# Fitting a minibinder to a scallop calmodulin-like protein

How do you grip a surface where greasy side chains lie right beside charged ones? That is the problem posed by calmodulin-like isoform X1 from the scallop Argopecten irradians. Its helices present methionine, leucine and phenylalanine among aspartates and glutamates, so a binder must cover nonpolar patches without stranding polar groups. Every structure and binding outcome here comes from prediction, and nothing was measured.

The target sequence, which may be a single domain of the protein: MAQKNEDFSKERQDLYEMFQMFDEDNSGEISSDEFLIVMRAMNMNPTKKEIESMMPKGKTVLNFDEFCELVTKRKETVDESENLIQAFKTFDKDGNGYLSRDELYELLGPDTDEAMKVFDQDGDGQIDYKEFVAILNG

The starting design, a 68-residue minibinder with two helices: SDFLERVKKIIKLYADKQIAQASIKRMIKEPKGLSEEERKKLEKKIEEAAKFFFAKMDEEIKELRKQQ

Structure prediction before any mutation:
Amino acid sequence: MAQKNEDFSKERQDLYEMFQMFDEDNSGEISSDEFLIVMRAMNMNPTKKEIESMMPKGKTVLNFDEFCELVTKRKETVDESENLIQAFKTFDKDGNGYLSRDELYELLGPDTDEAMKVFDQDGDGQIDYKEFVAILNG
Amino acid sequence: SDFLERVKKIIKLYADKQIAQASIKRMIKEPKGLSEEERKKLEKKIEEAAKFFFAKMDEEIKELRKQQ
Repeated sequence: MAQKNEDFSKERQDLYEMFQMFDEDNSGEISSDEFLIVMRAMNMNPTKKEIESMMPKGKTVLNFDEFCELVTKRKETVDESENLIQAFKTFDKDGNGYLSRDELYELLGPDTDEAMKVFDQDGDGQIDYKEFVAILNG
Repeated sequence: SDFLERVKKIIKLYADKQIAQASIKRMIKEPKGLSEEERKKLEKKIEEAAKFFFAKMDEEIKELRKQQ
């Protein structure tokens, strides 16, 4: 509980710094369009329709507490497994469903050889990235 | 294991950053009907948000790589 409270406070501080960067006139509010920018930079990717449905009817601006609440609510609905699969598709340059050791090294650096021992079940120097994702989520 | 949890966190941070980078590129190119001044202001805000959060992700990855 104490560790969770410290993590929440650190995240809230980061969000406040970003909120202040967008709240240039110090009104205490940012627009829903500015909120969309922040959410996409955090890889939460709501559509404009989703943001409109998240906001109280008729509101086009958010104060900081509302901003934090919406960030938290969106985190609860983000599918991390699907995001991980989509990211690995960008690493899989051949589109063959496998990651090479070199591609994995870009992600893990020195941990690559140990990861290869765990995940490369065929011993062919490539890892099925869907199985890799499944193991990471297990 | 501590190894698998660390690898999981590193992979998830890279995945988040990669997808966010692509989304940000779309946001820079999507706006329509903006004045030149409005477009520049939007691009600056997008770049500032990206710089802020990607630096935080990079710092966390660096810290995770130091753990044993």

Each mutant is made from the best design so far, the incumbent, and compared with it. Mutations always refer to the binder.

## Helix 2 beside the target's A41 and M18

The binder's F54 only grazes the target's A41. What happens with F54R? The predicted effect is negative, and the mutant has no reliable bound pose. So slight a contact explains little, though the ring may help hold the binder's own helices together in a way arginine cannot.

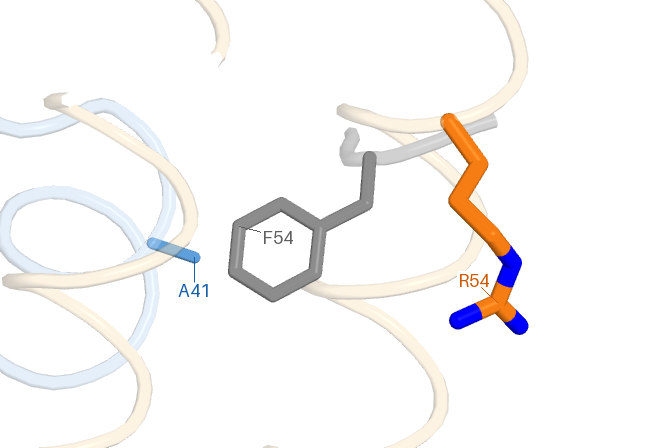
F54R near the target's A41, with the mutant laid onto the earlier design's pose, the old side chain gray, the new one orange and target residues blue. Throughout, dashed lines are the polar contacts of just the one model drawn; the description keeps to bonds found in a majority of the models.

The binder's F52 lies against the target's D14, E17 and M18. How does F52I fare? It is less likely to bind, by the model, which cannot place it with confidence. Isoleucine is hydrophobic too, but short and branched, so it probably fails to cover what the flat ring covers.

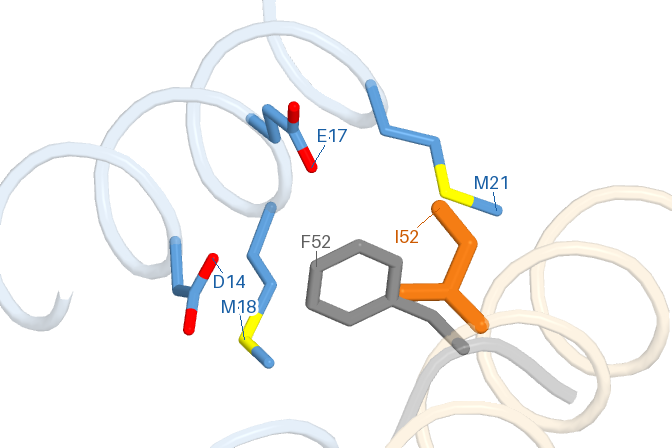
F52I with the target's D14, E17, M18 and M21.

What about F52M, which offers those same target residues a flexible, sulfur-containing chain? This is a predicted loss, again without a dependable pose. Methionine has reach, but perhaps not the breadth and rigidity needed here.

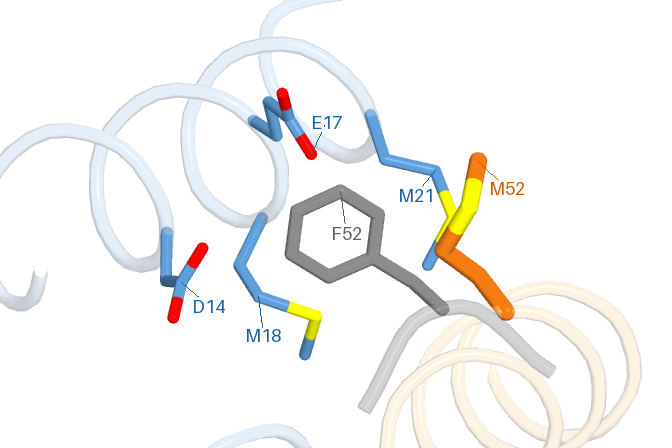
F52M beside target residues D14, E17, M18 and M21.

The binder's A50 is at the very limit of contact with the target's A41. What does the larger side chain of A50L do? The modelled interaction stays about the same, and the incumbent remains. L50 now rests on A41, but the binder's I24 loses that contact and its E48 leaves the target's M21. The added packing seems to be offset elsewhere.

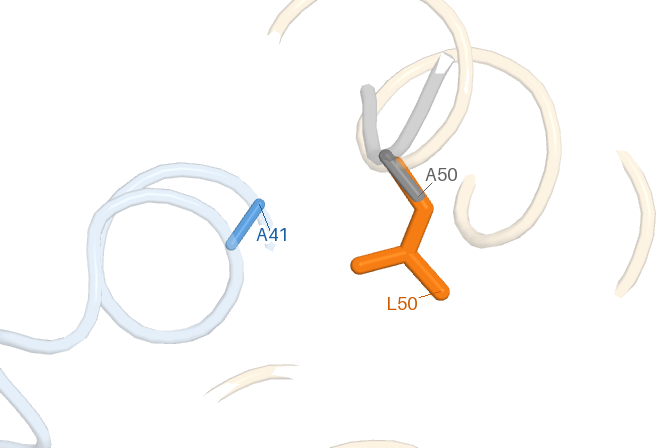
A50L and the target's A41.

Back at F52, two of the ring's target neighbors, D14 and E17, are acidic. What does F52K make of them? The mutation is predicted to be harmful, and no convincing pose emerges. Opposite charges attract, but a possible salt bridge apparently cannot replace a ring lying across M18.

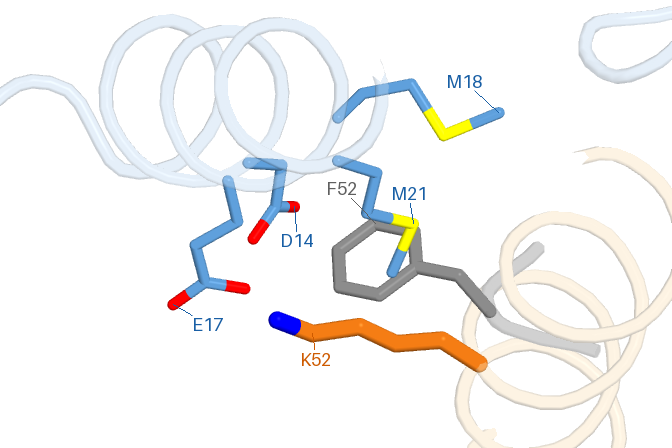
F52K among the target's D14, E17, M18 and M21.

## Polar side chains on helix 1

The binder's Q18 hydrogen-bonds to the target's T90 and packs against T90 and F91. Does Q18E, similar in shape but charged, change anything? It is predicted to be harmless, with no gain to carry forward. E18 keeps F91 but lets go of T90, and the binder's I19 slips off the target's A87. That hydrogen bond probably contributes little.

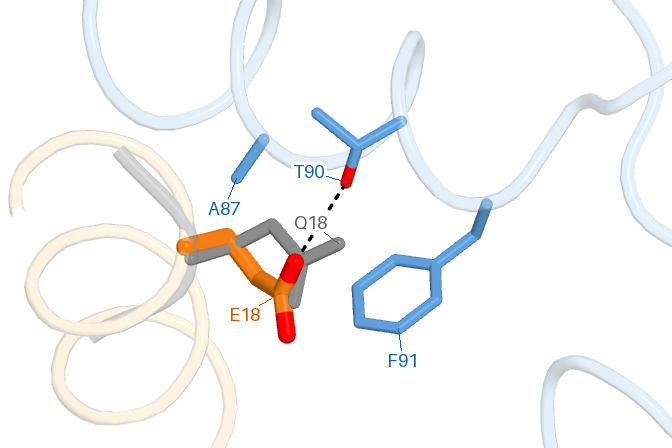
Q18E with the target's A87, T90 and F91.

The binder's R6 forms a salt bridge with the target's D111. What follows from the charge reversal R6E? The modelled interaction gets weaker, and the pose becomes uncertain. With the target's E114 also nearby, the likely cause is that an acid now faces an acidic patch.

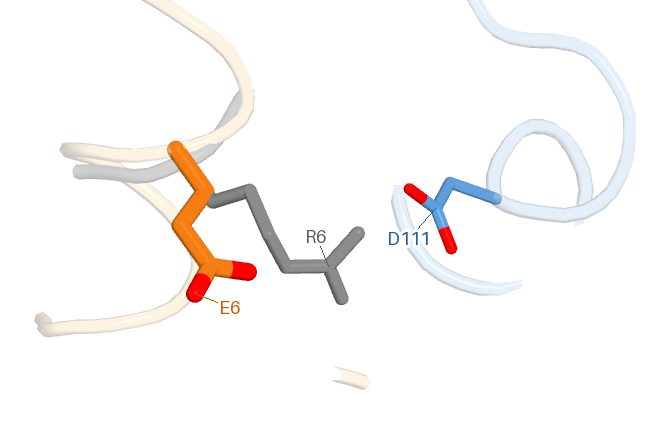
R6E and the target's D111.

## Helix 2 along the target's methionines

Leucine branches farther from the backbone than isoleucine and suits helices well. How does F52L do in place of the ring on the target's D14, E17 and M18? The result is a predicted loss, with no trustworthy pose. Since isoleucine, methionine, lysine and leucine all fall short, the position seems to need phenylalanine's broad aromatic face.

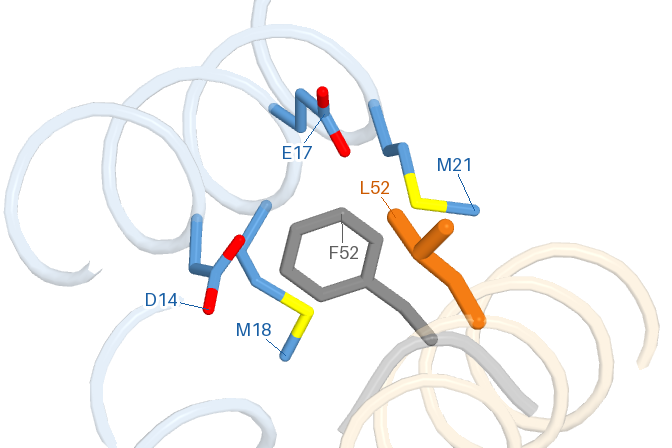
F52L against the target's D14, E17, M18 and M21.

The binder's E48 leans on the target's M21. What is the effect of E48M? It is a predicted gain, and this mutant becomes the incumbent. M48 touches both M21 and F22 of the target, while the binder's A49 gives up F22. A flexible nonpolar chain plausibly suits this greasy patch better than a carboxylate, which prefers to stay in water.

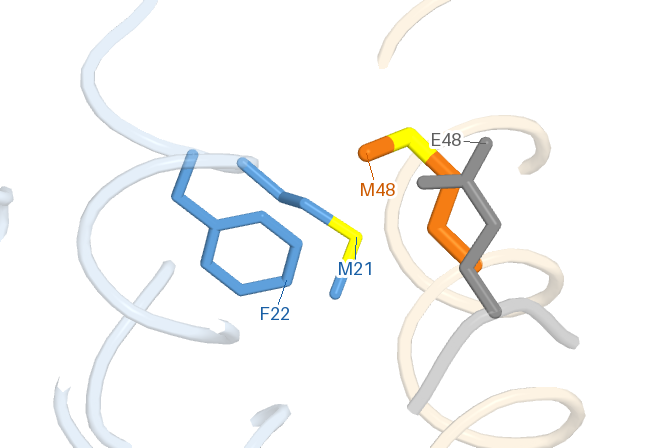
E48M with the target's M21 and F22.

The binder's F53 nestles among the target's M18, V38, A41 and M42. F53Y adds just a hydroxyl, so does it matter? The predicted effect is strongly negative. Y53 keeps M18, A41 and M42 but loses V38. The binder's A49 regains the target's F22, yet its A20, M27 and K45 lose packing against A41, L36 and E34, respectively. The hydroxyl is probably costly to bury in so nonpolar a pocket.

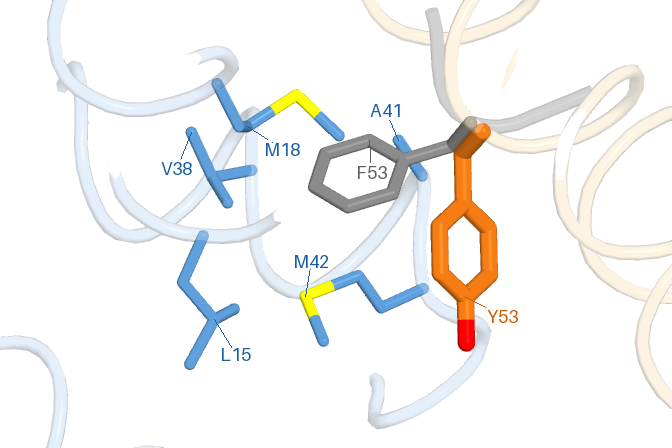
F53Y amid the target's L15, M18, V38, A41 and M42.

## Around the target's N43 and E34

The binder's D16 rests against the target's N43 and hydrogen-bonds to it. What comes of D16R? The mutant is much less likely to bind, by the model. R16 still touches N43, but the hydrogen bond is gone. The binder's K8 gains one to the backbone of the target's I135, while its K12 and M27 lose packing on E80 and L36. A short acceptor likely fits N43 in a way that a long, positive donor does not.

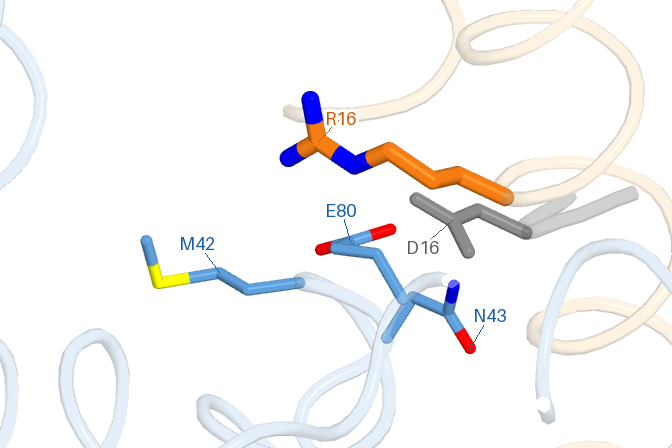
D16R near the target's M42, N43 and E80.

The binder's K45 packs against the target's F22 and E34 and forms a salt bridge with E34. How does the big ring system of K45W compare? It brings a large predicted loss. W45 touches F22, E34 and now I37, and the binder's I19 and S23 gain contacts with the target's Q86 and R40, but the salt bridge disappears. Lysine probably serves both neighbors, offering its carbon chain to F22 and its charge to E34, whereas tryptophan crowds the acid without balancing it.

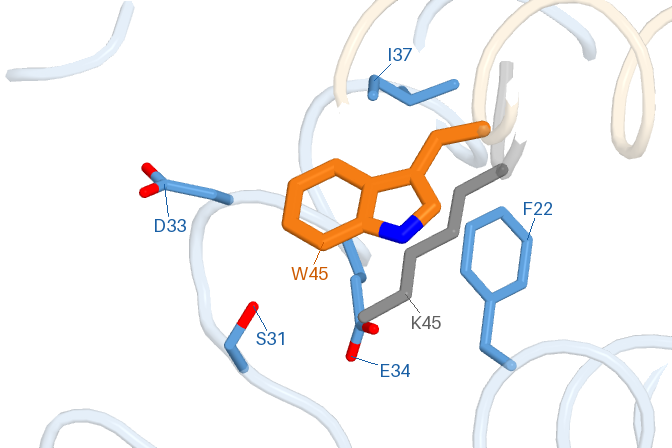
K45W with the target's F22, S31, D33, E34 and I37.

## The middle of both helices

The binder's Y14 packs against the target's L107. What if Y14F removes its hydroxyl? The predicted effect is neutral, so tyrosine stays. F14 keeps the L107 contact, although the binder's K12 drifts from the target's E80. In this pose the ring appears to do the work.

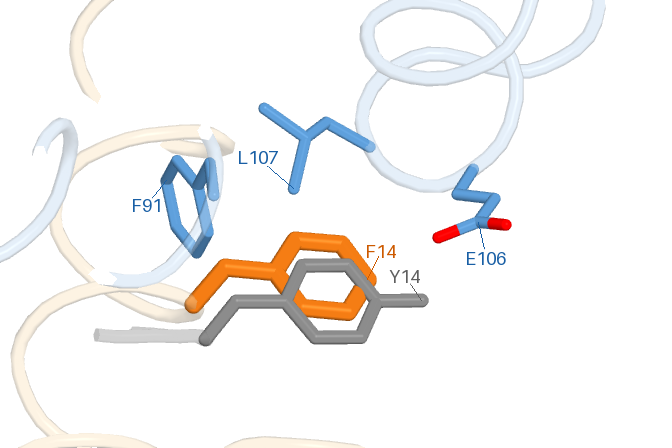
Y14F beside the target's F91, E106 and L107.

In the incumbent, the binder's I19 packs only against the target's N43. Can its isomer, in I19L, make a difference? The modelled interaction gets stronger, and I19L joins E48M in the new incumbent. L19 reaches the target's N83 and Q86 as well as N43, while the binder's F53 shifts from A41 to L15. Moving the branch outward may let the side chain span the gap between these residues, and leucine's preference for helices may also help.

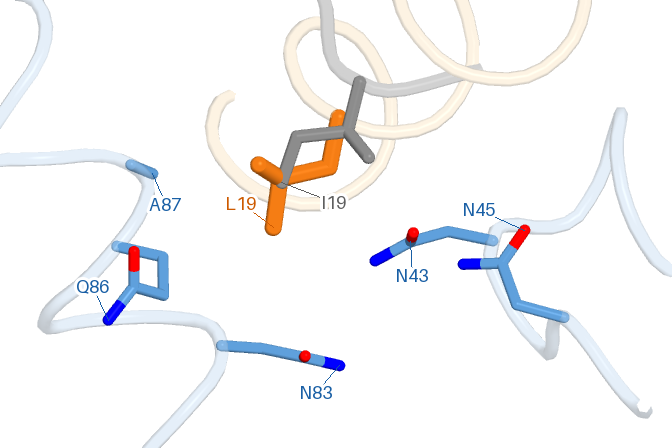
I19L with the target's N43, N45, N83, Q86 and A87.

The binder's F53 now sits among the target's L15, M18, V38 and M42. How does F53Y behave in this setting? It is again predicted to be harmful, though the drop is smaller. Y53 keeps M18, V38 and M42 and trades L15 for A41, and the binder's A49 returns to F22. Because V38 is retained this time, the likelier common cause is a polar group in a nonpolar pocket.

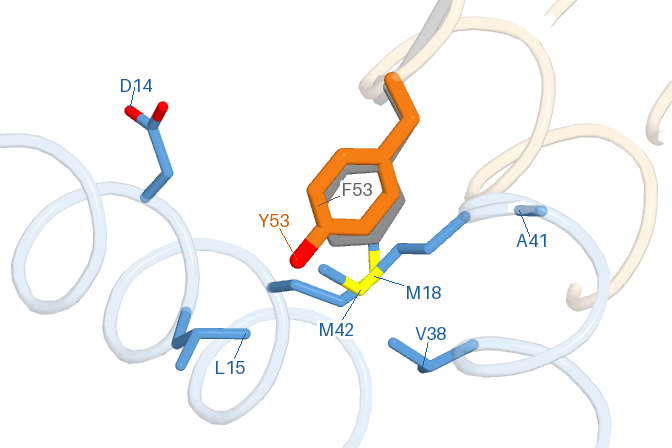
F53Y among the target's D14, L15, M18, V38, A41 and M42.

## Helix 1 from the target's acidic patch to N43

The binder's F3 lies on the target's D111, E114 and A115. What does a hydroxyl do here, in F3Y? Predicted binding is essentially unchanged, and the mutation is not kept. Y3 hydrogen-bonds to E114 and packs against E114 and V118. Nearby contacts reshuffle: the binder's V7 moves from L108 to V118, its K8 moves its backbone hydrogen bond from L136 to I135, and its I10 meets D111 as R6 loses its salt bridge there. Gains and losses seem to cancel.

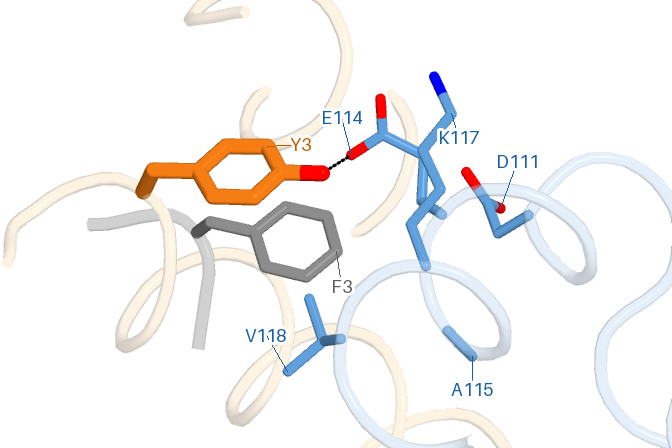
F3Y with the target's D111, E114, A115, K117 and V118.

The binder's D16 still touches and hydrogen-bonds to the target's N43, now with L19 alongside. What does D16R do with this neighbor? The predicted effect is negative, though less severe than before. R16 again keeps the packing and loses the hydrogen bond, while the binder's F53 regains the target's A41. The repeat supports a role for that bond, although charge and size change too.

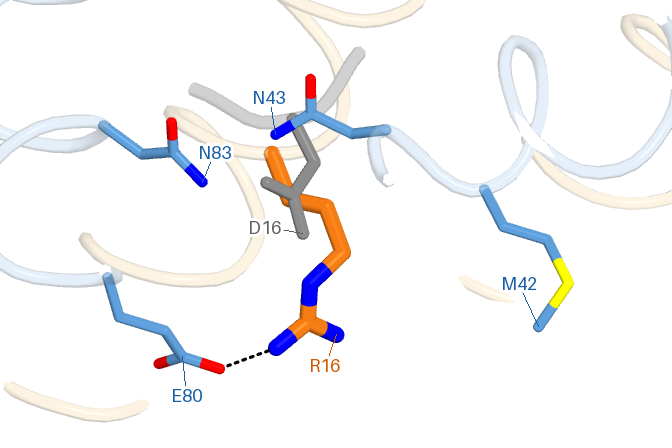
D16R beside the target's M42, N43, E80 and N83.

The binder's V7 packs against the target's L108. What does one more carbon, in V7L, bring? It is predicted to be helpful, and the mutant takes over as incumbent. L7 leaves L108 for the target's A115 and F119. The binder's F3 moves from D111 and A115 toward V118, its I10 meets D111, and its R6 switches its salt bridge from D111 to E114. Leucine probably reaches nonpolar surface that valine is too short to cover, reseating this end of the helix.

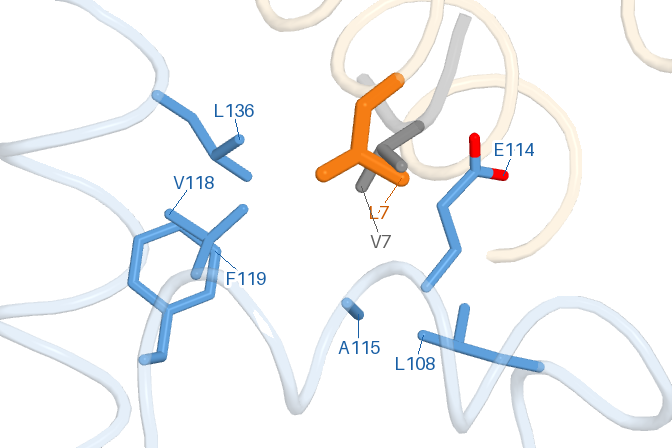
V7L with the target's L108, E114, A115, V118, F119 and L136.

## What this target asks of a binder

The best design overall carries V7L/I19L/E48M. It has a confidently predicted interface and is far more likely to bind than the start, by the model.

Its sequence: SDFLERLKKIIKLYADKQLAQASIKRMIKEPKGLSEEERKKLEKKIEMAAKFFFAKMDEEIKELRKQQ

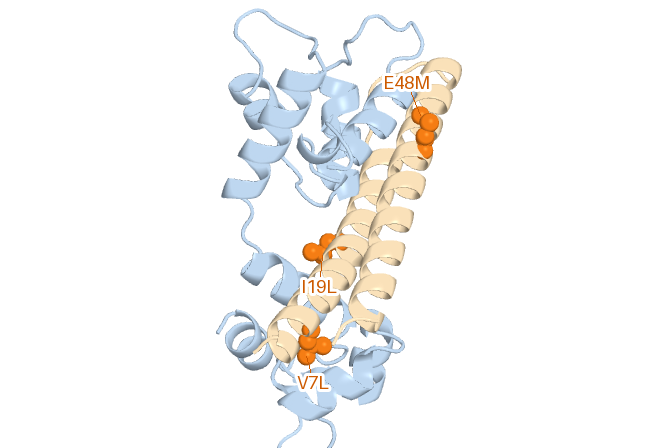
The whole final complex, with the target pale blue, the binder pale orange and the side chains that differ from the start as orange spheres.

The predictions favor well-shaped nonpolar side chains on both binder helices. On helix 2, that means phenylalanine at 52 across the target's M18, phenylalanine at 53 in the pocket of L15, M18, V38 and M42, and methionine at 48 against M21 and F22. On helix 1, it means leucine at 7 for the target's A115 and F119, and leucine at 19 between N43 and N83, Q86 and A87. The binder's I11 also sits on a hydrophobic patch, the target's L108, F132 and L136, but was never varied.

The predictions also favor specific polar partners: the binder's R6 for the acidic D111 and E114, its D16 for N43, and its K45 for E34. Binder positions 3, 14, 18 and 50 each tolerate the one mutation tried, without a predicted gain.

The model disfavors a nonaromatic residue at binder position 52, a hydroxyl on the ring at 53, an acid at 6, arginine at 16 or 54, and tryptophan at 45. Extra contacts alone are a poor guide here, because predicted gains come where a side chain fits its patch and the key polar pairs stay satisfied.